Mutational analysis of a nanobody designed against a Flexistipes DUF2325 domain-containing protein

Target sequence, possibly a single domain of the protein: MNVYILGGLKRLEKEYKKVGRKHGCKTRVLNTHCTNCNKCLKDSDAVIFMVDNASHKMVQSAKQTCKKNNIPMIFTDKASVNSLDSLISCMASRKNNPAACSI

Starting nanobody (VHH) sequence: QVQLVESGGGLVQAGGSLRLSCAASGNIDNILSMGWYRQTPGSQRELVATINTLFKNAAGNTNYVDSVKGRFTISGDNAKNTVYLQMSSLKPEDTAVYYCNLLRYGARSGGLYDYWGQGTQVTVSS

Folding the sequences together gives this model.
Amino acid sequence: MNVYILGGLKRLEKEYKKVGRKHGCKTRVLNTHCTNCNKCLKDSDAVIFMVDNASHKMVQSAKQTCKKNNIPMIFTDKASVNSLDSLISCMASRKNNPAACSI
Amino acid sequence: QVQLVESGGGLVQAGGSLRLSCAASGNIDNILSMGWYRQTPGSQRELVATINTLFKNAAGNTNYVDSVKGRFTISGDNAKNTVYLQMSSLKPEDTAVYYCNLLRYGARSGGLYDYWGQGTQVTVSS
């Protein structure tokens, strides 16, 4: 399962990837230096947009690509490792049990 | 803010089939999963089937309770925010009220929000 992260904090990129591996996901962090990010997005199963840590142009371009290719999108104002861990945990198939994802 | 409308329940003979539908409307951004639960009087609501709506290929992320594996199939149409439950080889013990569930992620709160439909009765006669 390929989960791509658009934006986020560069200093946390290694921690984001660790969270992905913990939940059996391949994660790729796409930020300001990816000139071909839209081509990369086509291979994703889902994209997490960390909107407060991504450029407006990058977000809008990626949204259009995801819509065109029917790629699920999740938007978050959070960029912390703990918030990502909770989100990916609920995205994984065996964590779709309501008891595992509810308060 | 989220509305779920179930349809497709009814009375059917044992061995028969039904197809349930659930359409979501309203504030439906950030859907993590949709699914079906069932409940009989005096019992807790039981998970029947879930689909993780976050994946491009819905077939890759389904979960079923053991008692319905091979008989029930959950599917989704992400463009319509709709989930279906195809029920086959129905048994009297499948008799219950079936509830649609939607799990949503709050972008600002980081919280998880469950939404439930009103339920649709499925009755399987012997």

The site comprised a target strand containing I74, F75 and T76, the following loop at D77 and K78, and a helical face bearing L87, C90 and M91, with C101 near the C terminus. All three CDRs took part. Residues are numbered sequentially along each chain, not by an antibody scheme, and all mutations are in the binder. Every structure and binding effect described here was predicted by computation, and none was measured. Each mutant was built on and compared with the current lead, initially the starting nanobody.

L112F replaced a CDR3 leucine that lay against target C90 and C101. As a result, predicted affinity increased, and the mutant became the current lead. The phenylalanine kept both contacts and extended to target S86 and L87, while binder T50 gained a contact with target P98. The larger ring probably covered more of the mostly nonpolar helical face.

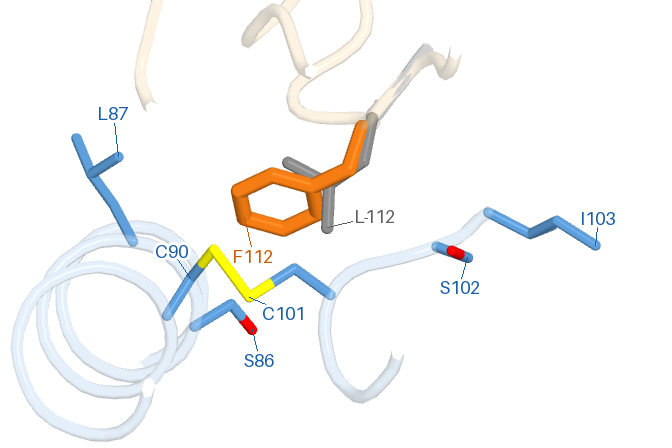
Binder L112F near target S86, L87, C90 and C101, with the old side chain in gray, the new one in orange and target residues in blue. Dashes in these pictures mark polar contacts in a single prediction; a bond that most other predictions lack is treated as absent in the text.

L103F and G106D were made together in CDR3, where L103 touched target R94 and C101 and G106 had no stable contact. This mutant showed enhanced predicted binding, and both mutations were carried forward. F103 added target C90 and S102, whereas D106 made no lasting contact. Binder F55 gained target M91, binder L54 lost target I74, and binder F112 lost target C101. Wider coverage by the new ring may have helped, but neither mutation was tested alone.

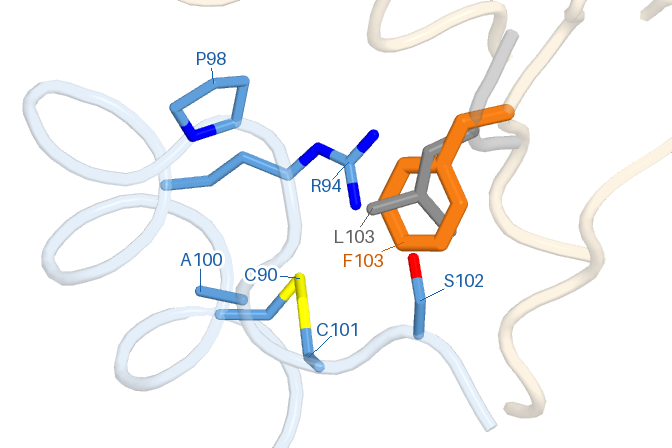
Binder L103F beside target C90, R94, C101 and S102.

K56R altered a CDR2 lysine that formed a main-chain hydrogen bond with target D45 and also bonded to the backbone of target N69. Predicted binding by the variant resembled that of the current lead, which was retained. The arginine bonded to the backbone of target K42 instead, suggesting that one set of polar contacts could substitute for another here.

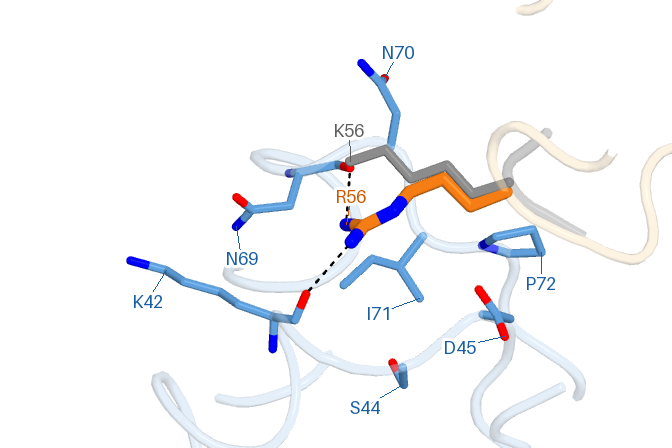
Binder K56R with target K42, D45 and N69.

G110D placed a carboxylate at a CDR3 glycine that only grazed target K78. When it was modeled, the complex was destabilized, and the mutation was dropped. The aspartate lay against target K78 and hydrogen-bonded to target S83. However, binder A107 exchanged its main-chain bond with target D77 for one to target K78, and binder R108 lost its backbone bond to that lysine. The new contacts may have come at the cost of the loop's fit.

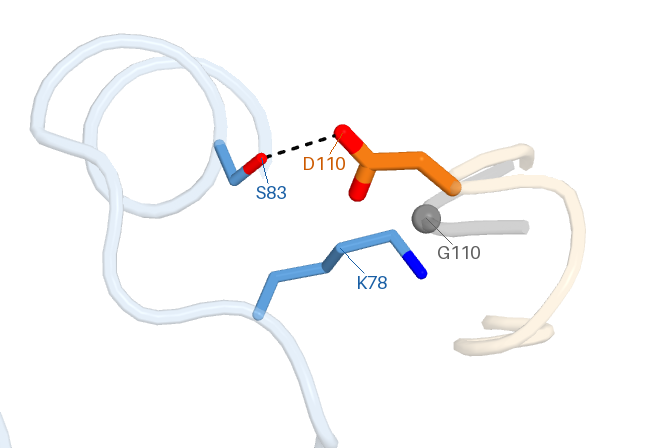
Binder D110 from the G110D mutation, with target K78 and S83.

S33Q lengthened a CDR1 residue that hydrogen-bonded to target R94. Introducing it left predicted affinity essentially unchanged, and it was not kept. The glutamine preserved the bond and also rested against the arginine. Binder D114 gained a salt bridge to target R94 and binder L54 regained target I74, while binder F55 lost target D45. These exchanges apparently brought no net benefit.

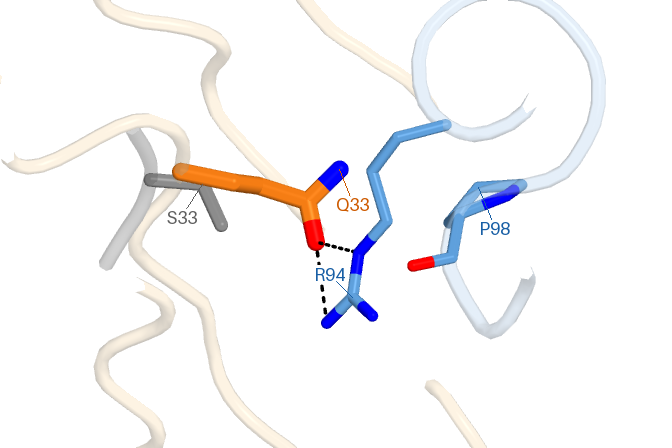
Binder S33Q near target R94 and P98.

S33T added a methyl group to the same serine partner of target R94. Predicted affinity held, and the serine stayed. Threonine also bonded to the arginine, and contact with target I74 passed from binder L32 to binder L54. The position seemed to accept neutral polar side chains of different sizes.

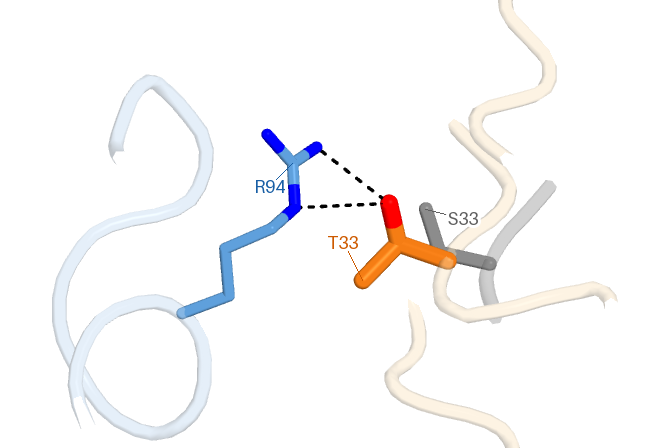
Binder S33T and target R94.

L54A shortened a CDR2 leucine that rested on target M91. The mutant's computed binding was enhanced, and it became the current lead. Alanine still touched the methionine, and no other contact changed, so the contacts did not explain the gain. The leucine may simply have been bulkier than the site could comfortably hold.

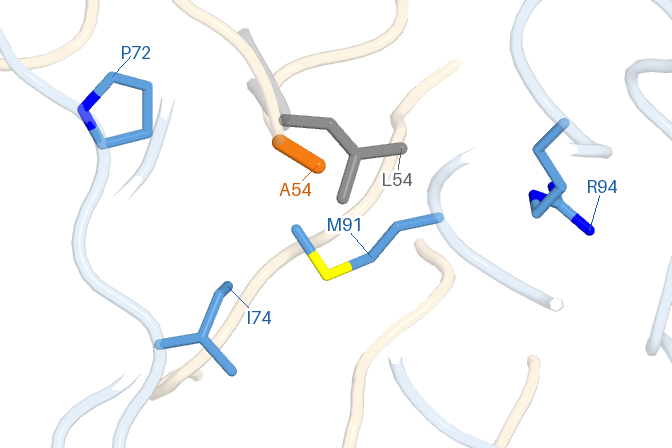
Binder L54A among target P72, I74, M91 and R94.

S109I and F112R were combined in CDR3. S109 had only brushed target K78, whereas F112 covered target S86, L87 and C90. Predicted binding by this variant trailed far behind that of the current lead, and it was discarded. The nanobody shifted, with R112 lying against target P98 and I109 just reaching target I103. Binder S33 lost its bond to target R94, and binder L47 and T50 left target P98. A charged group was probably ill suited to the patch beneath the ring, although S109I may have contributed.

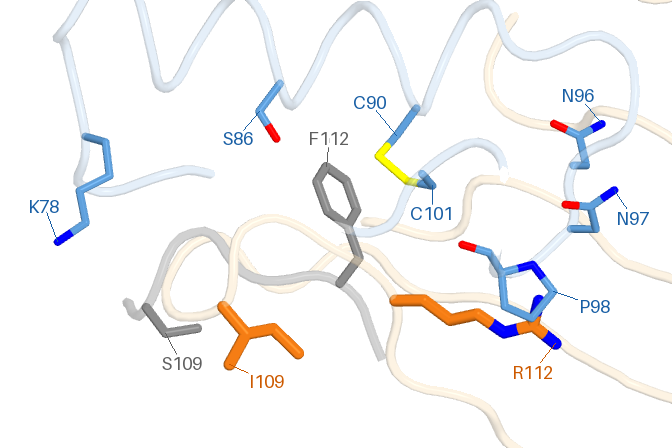
Binder F112R and S109I with target K78, S86, C90 and P98.

N30Y was paired with R108H. In CDR1, N30 lay along target I74 and F75 and hydrogen-bonded to the F75 backbone, while R108 in CDR3 now touched target D77 and K78 only lightly. In the model, the double mutation destabilized the complex, and neither change was kept. Y30 contacted target M73, I74 and F75 but lacked the hydrogen bond, and H108 had no persistent partner. The contacts of binder S33, L47 and T50 were again lost. Tyrosine probably could not replace the short amide at the strand edge, but its effect was not isolated.

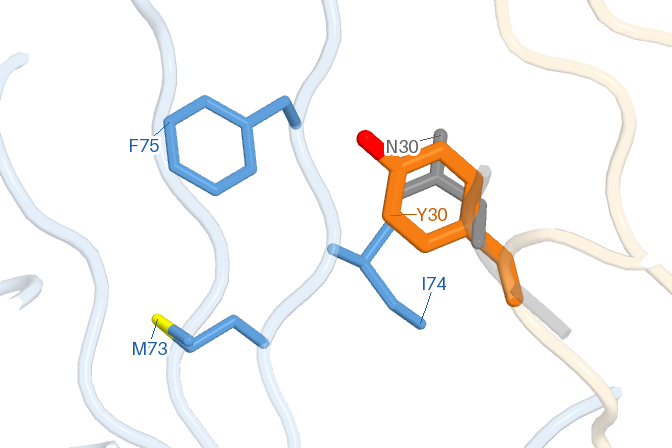
Binder N30Y along target M73, I74 and F75.

K56I and F103L removed the lysine that engaged target D45 and N69 and the ring that touched target C90, R94 and C101. Introducing the pair left predicted affinity about the same, and the current lead stood. I56 only skimmed target P72 and L103 kept just target C101, while binder L32 gained target L87 and C90, possibly in compensation. Neither K56 nor F103 therefore appeared indispensable. The contacts of binder S33, L47 and T50 vanished here too, so their loss alone was unlikely to explain the declines in other mutants.

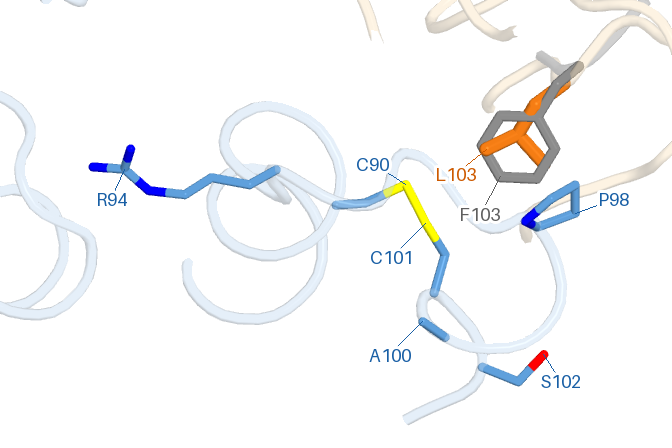
Binder F103L beside target C90, R94 and C101.

F103I and F112G replaced both CDR3 phenylalanines, which together covered target S86, L87, C90, R94 and C101. As a result, predicted affinity decreased, and the mutant was set aside. The nanobody moved, leaving I103 on target P98 and G112 in marginal contact with target C101, while binder L32 picked up target C90 and M91. Since a smaller aliphatic residue had been tolerated at 103, removal of the side chain at 112 was the likelier cause, though this remained an inference.

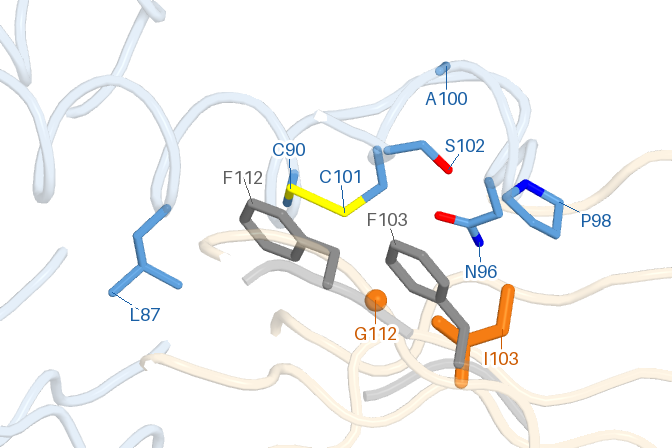
Binder F103I and F112G with target L87, C90, P98 and C101.

N57R changed a CDR2 asparagine with no consistent target contact. Predicted binding was preserved in this mutant, which was not adopted. The arginine found no stable partner either, suggesting that the position contributed little to the interface.

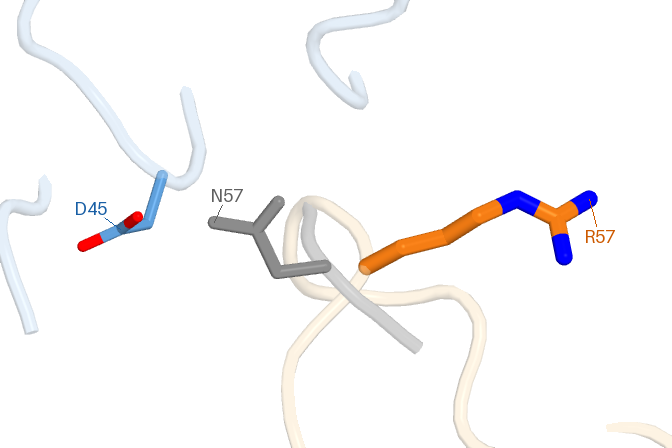
Binder N57R and target D45.

N30M replaced only the asparagine that lay on target I74 and F75 and bonded to the F75 backbone. Computed binding by the variant trailed that of the current lead, so N30 remained. Methionine kept both packing contacts but not the hydrogen bond. Binder A107 also lost its contact with target T76, and binder D114 its bond to target S102. As with tyrosine, nonpolar bulk seemed a poor substitute for an amide able to satisfy the strand's backbone.

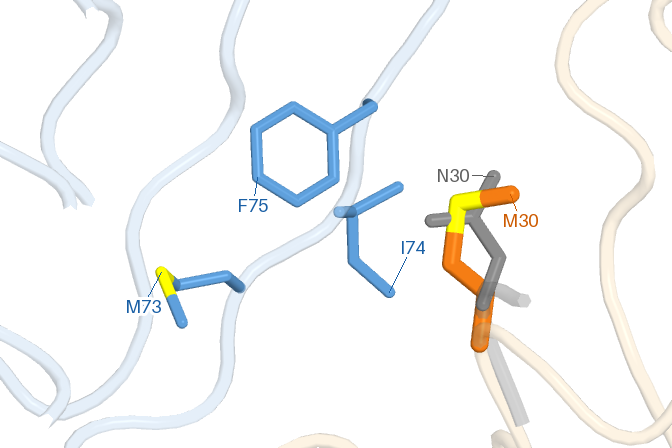
Binder N30M along target M73, I74 and F75.

F103E and F112D put carboxylates in place of the two rings spanning target S86, L87, C90, R94 and C101. When they were modeled, the complex was severely destabilized, and the mutant was rejected. No reliable binding arrangement emerged, so new contacts could not be assigned. Burying two charges against a largely nonpolar surface would be expected to be costly, even with target R94 nearby, but their separate effects were unknown.

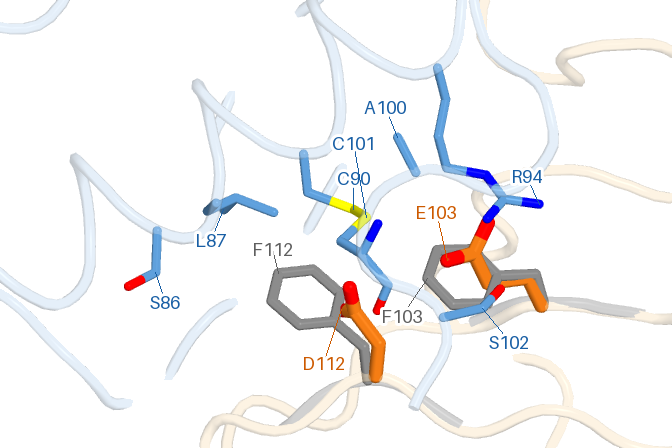
Binder F103E and F112D, laid onto the earlier design's pose, with target S86, L87, C90, R94 and C101.

T50Y enlarged a CDR2 threonine that touched target P98. Introducing it made no appreciable difference to predicted affinity, and the threonine was retained. Tyrosine also lay against the proline, while binder framework residue N63 lost its contact there. The ring may merely have taken over surface that was already covered.

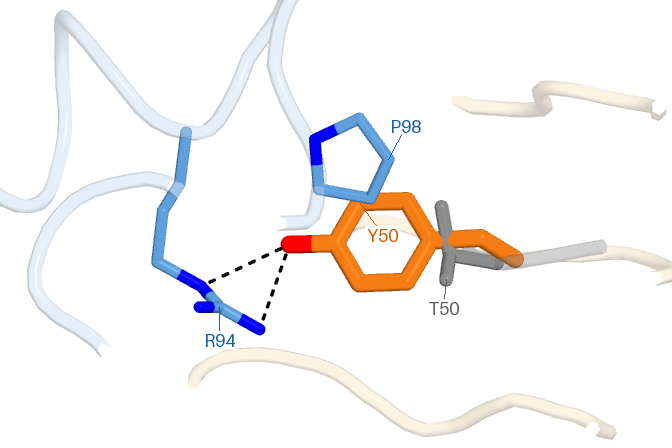
Binder T50Y near target R94 and P98.

L32G and N52M altered a CDR1 leucine resting on target I74 and a CDR2 asparagine in slight contact with target M91, R94 and K95. With these mutations, predicted affinity decreased, and both were dropped. Each new residue only grazed target M91. Among other rearrangements, binder F112 gained target M91, binder F55 lost target K95, and binder S33 lost its bond to target R94. Uncovering the hydrophobic I74 side chain was a plausible cause, but it could not be separated from the effect of N52M.

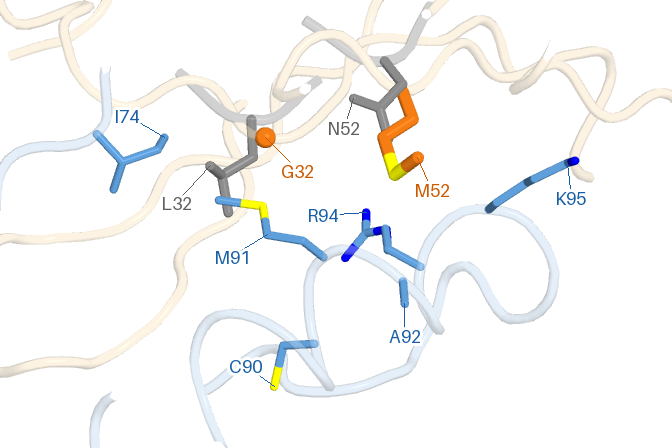
Binder N52M and L32G among target I74, M91, R94 and K95.

G110A added a methyl group to the CDR3 glycine at the fringe of target K78. The mutant's predicted binding was preserved, and the current lead was unchanged. Alanine settled against the lysine without disturbing other contacts. The earlier penalty for aspartate thus probably reflected its size or charge rather than a strict need for glycine.

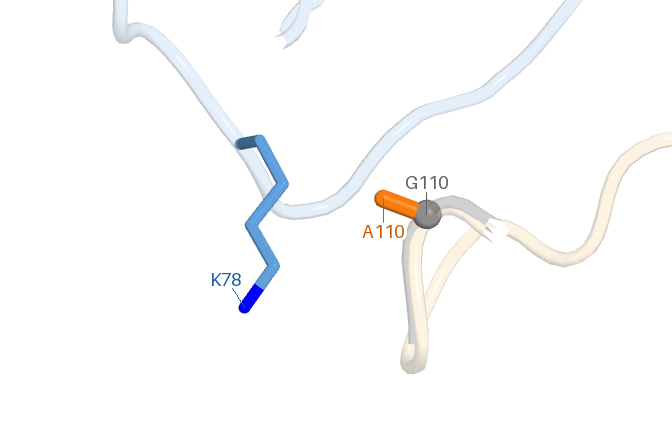
Binder G110A and target K78.

T53Q was combined with Y105W. In CDR2, T53 made a glancing contact with target P72, while Y105 in CDR3 hydrogen-bonded to target T76 and lay against T76 and L87. Predicted binding by the variant resembled that of the current lead, and neither mutation was taken up. Q53 remained peripheral, whereas W105 kept the tyrosine's interactions and added target I74. Either aromatic side chain, each bearing a hydrogen-bond donor, appeared to suit this position.

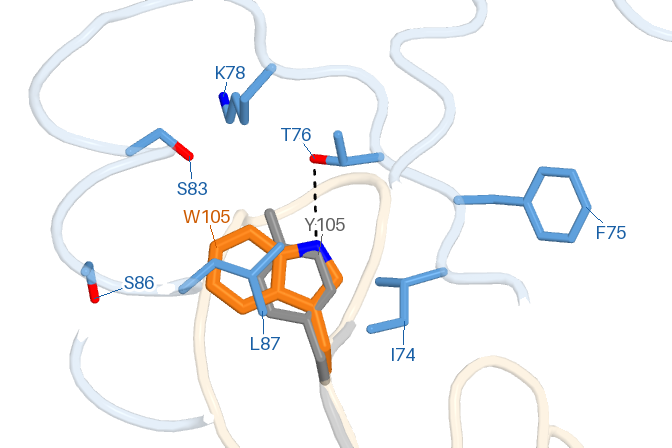
Binder Y105W with target I74, T76 and L87.

The best design overall carried L54A, L103F, G106D and L112F. It was predicted to bind far better than the starting nanobody, and its interface was modeled with confidence.

Final nanobody sequence: QVQLVESGGGLVQAGGSLRLSCAASGNIDNILSMGWYRQTPGSQRELVATINTAFKNAAGNTNYVDSVKGRFTISGDNAKNTVYLQMSSLKPEDTAVYYCNLFRYDARSGGFYDYWGQGTQVTVSS

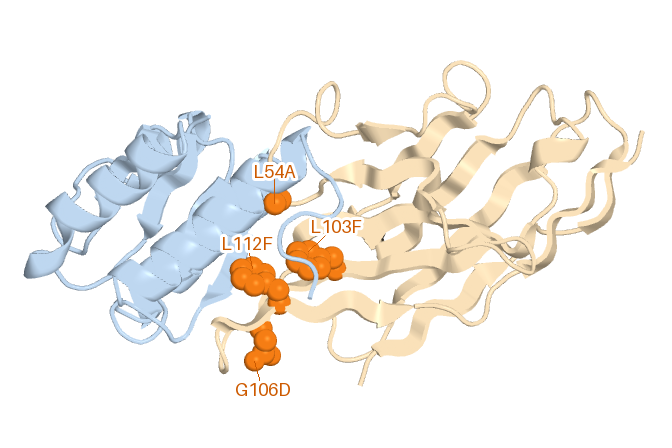
The whole final complex, with the target in pale blue, the binder in pale orange and side chains that differ from the start as orange spheres.

The predictions favored a binder that covered the target's nonpolar helical face while hydrogen-bonding to the neighboring strand. The clearest preferences, each supported by a single mutation, were phenylalanine over leucine at binder position 112, against target S86, L87 and C90; alanine over leucine at 54, against target M91; and asparagine over methionine at 30, where the amide bonded to the target F75 backbone. An aromatic hydrogen-bond donor suited binder position 105 at target T76, and a neutral polar residue suited 33 at target R94. Position 103 accommodated phenylalanine or leucine, and leucine at 32 over target I74 seemed worth keeping, although both were tested only in double mutants. Binder F55, spread across target M1, V3, D45, A46, M91 and K95, and binder A107, paired with the target D77 backbone, completed the core but were never varied.

Binder positions 50, 53, 56 and 57 tolerated the substitutions tried, with no predicted gain. The models disfavored mutants with a charged residue or glycine at 112, a bulky replacement for the amide at 30, or aspartate at 110, where glycine or alanine fitted. Added contacts did not by themselves improve predicted binding, so the results favored side chains that suited the local surface without displacing the backbone hydrogen bonds around target F75 and D77.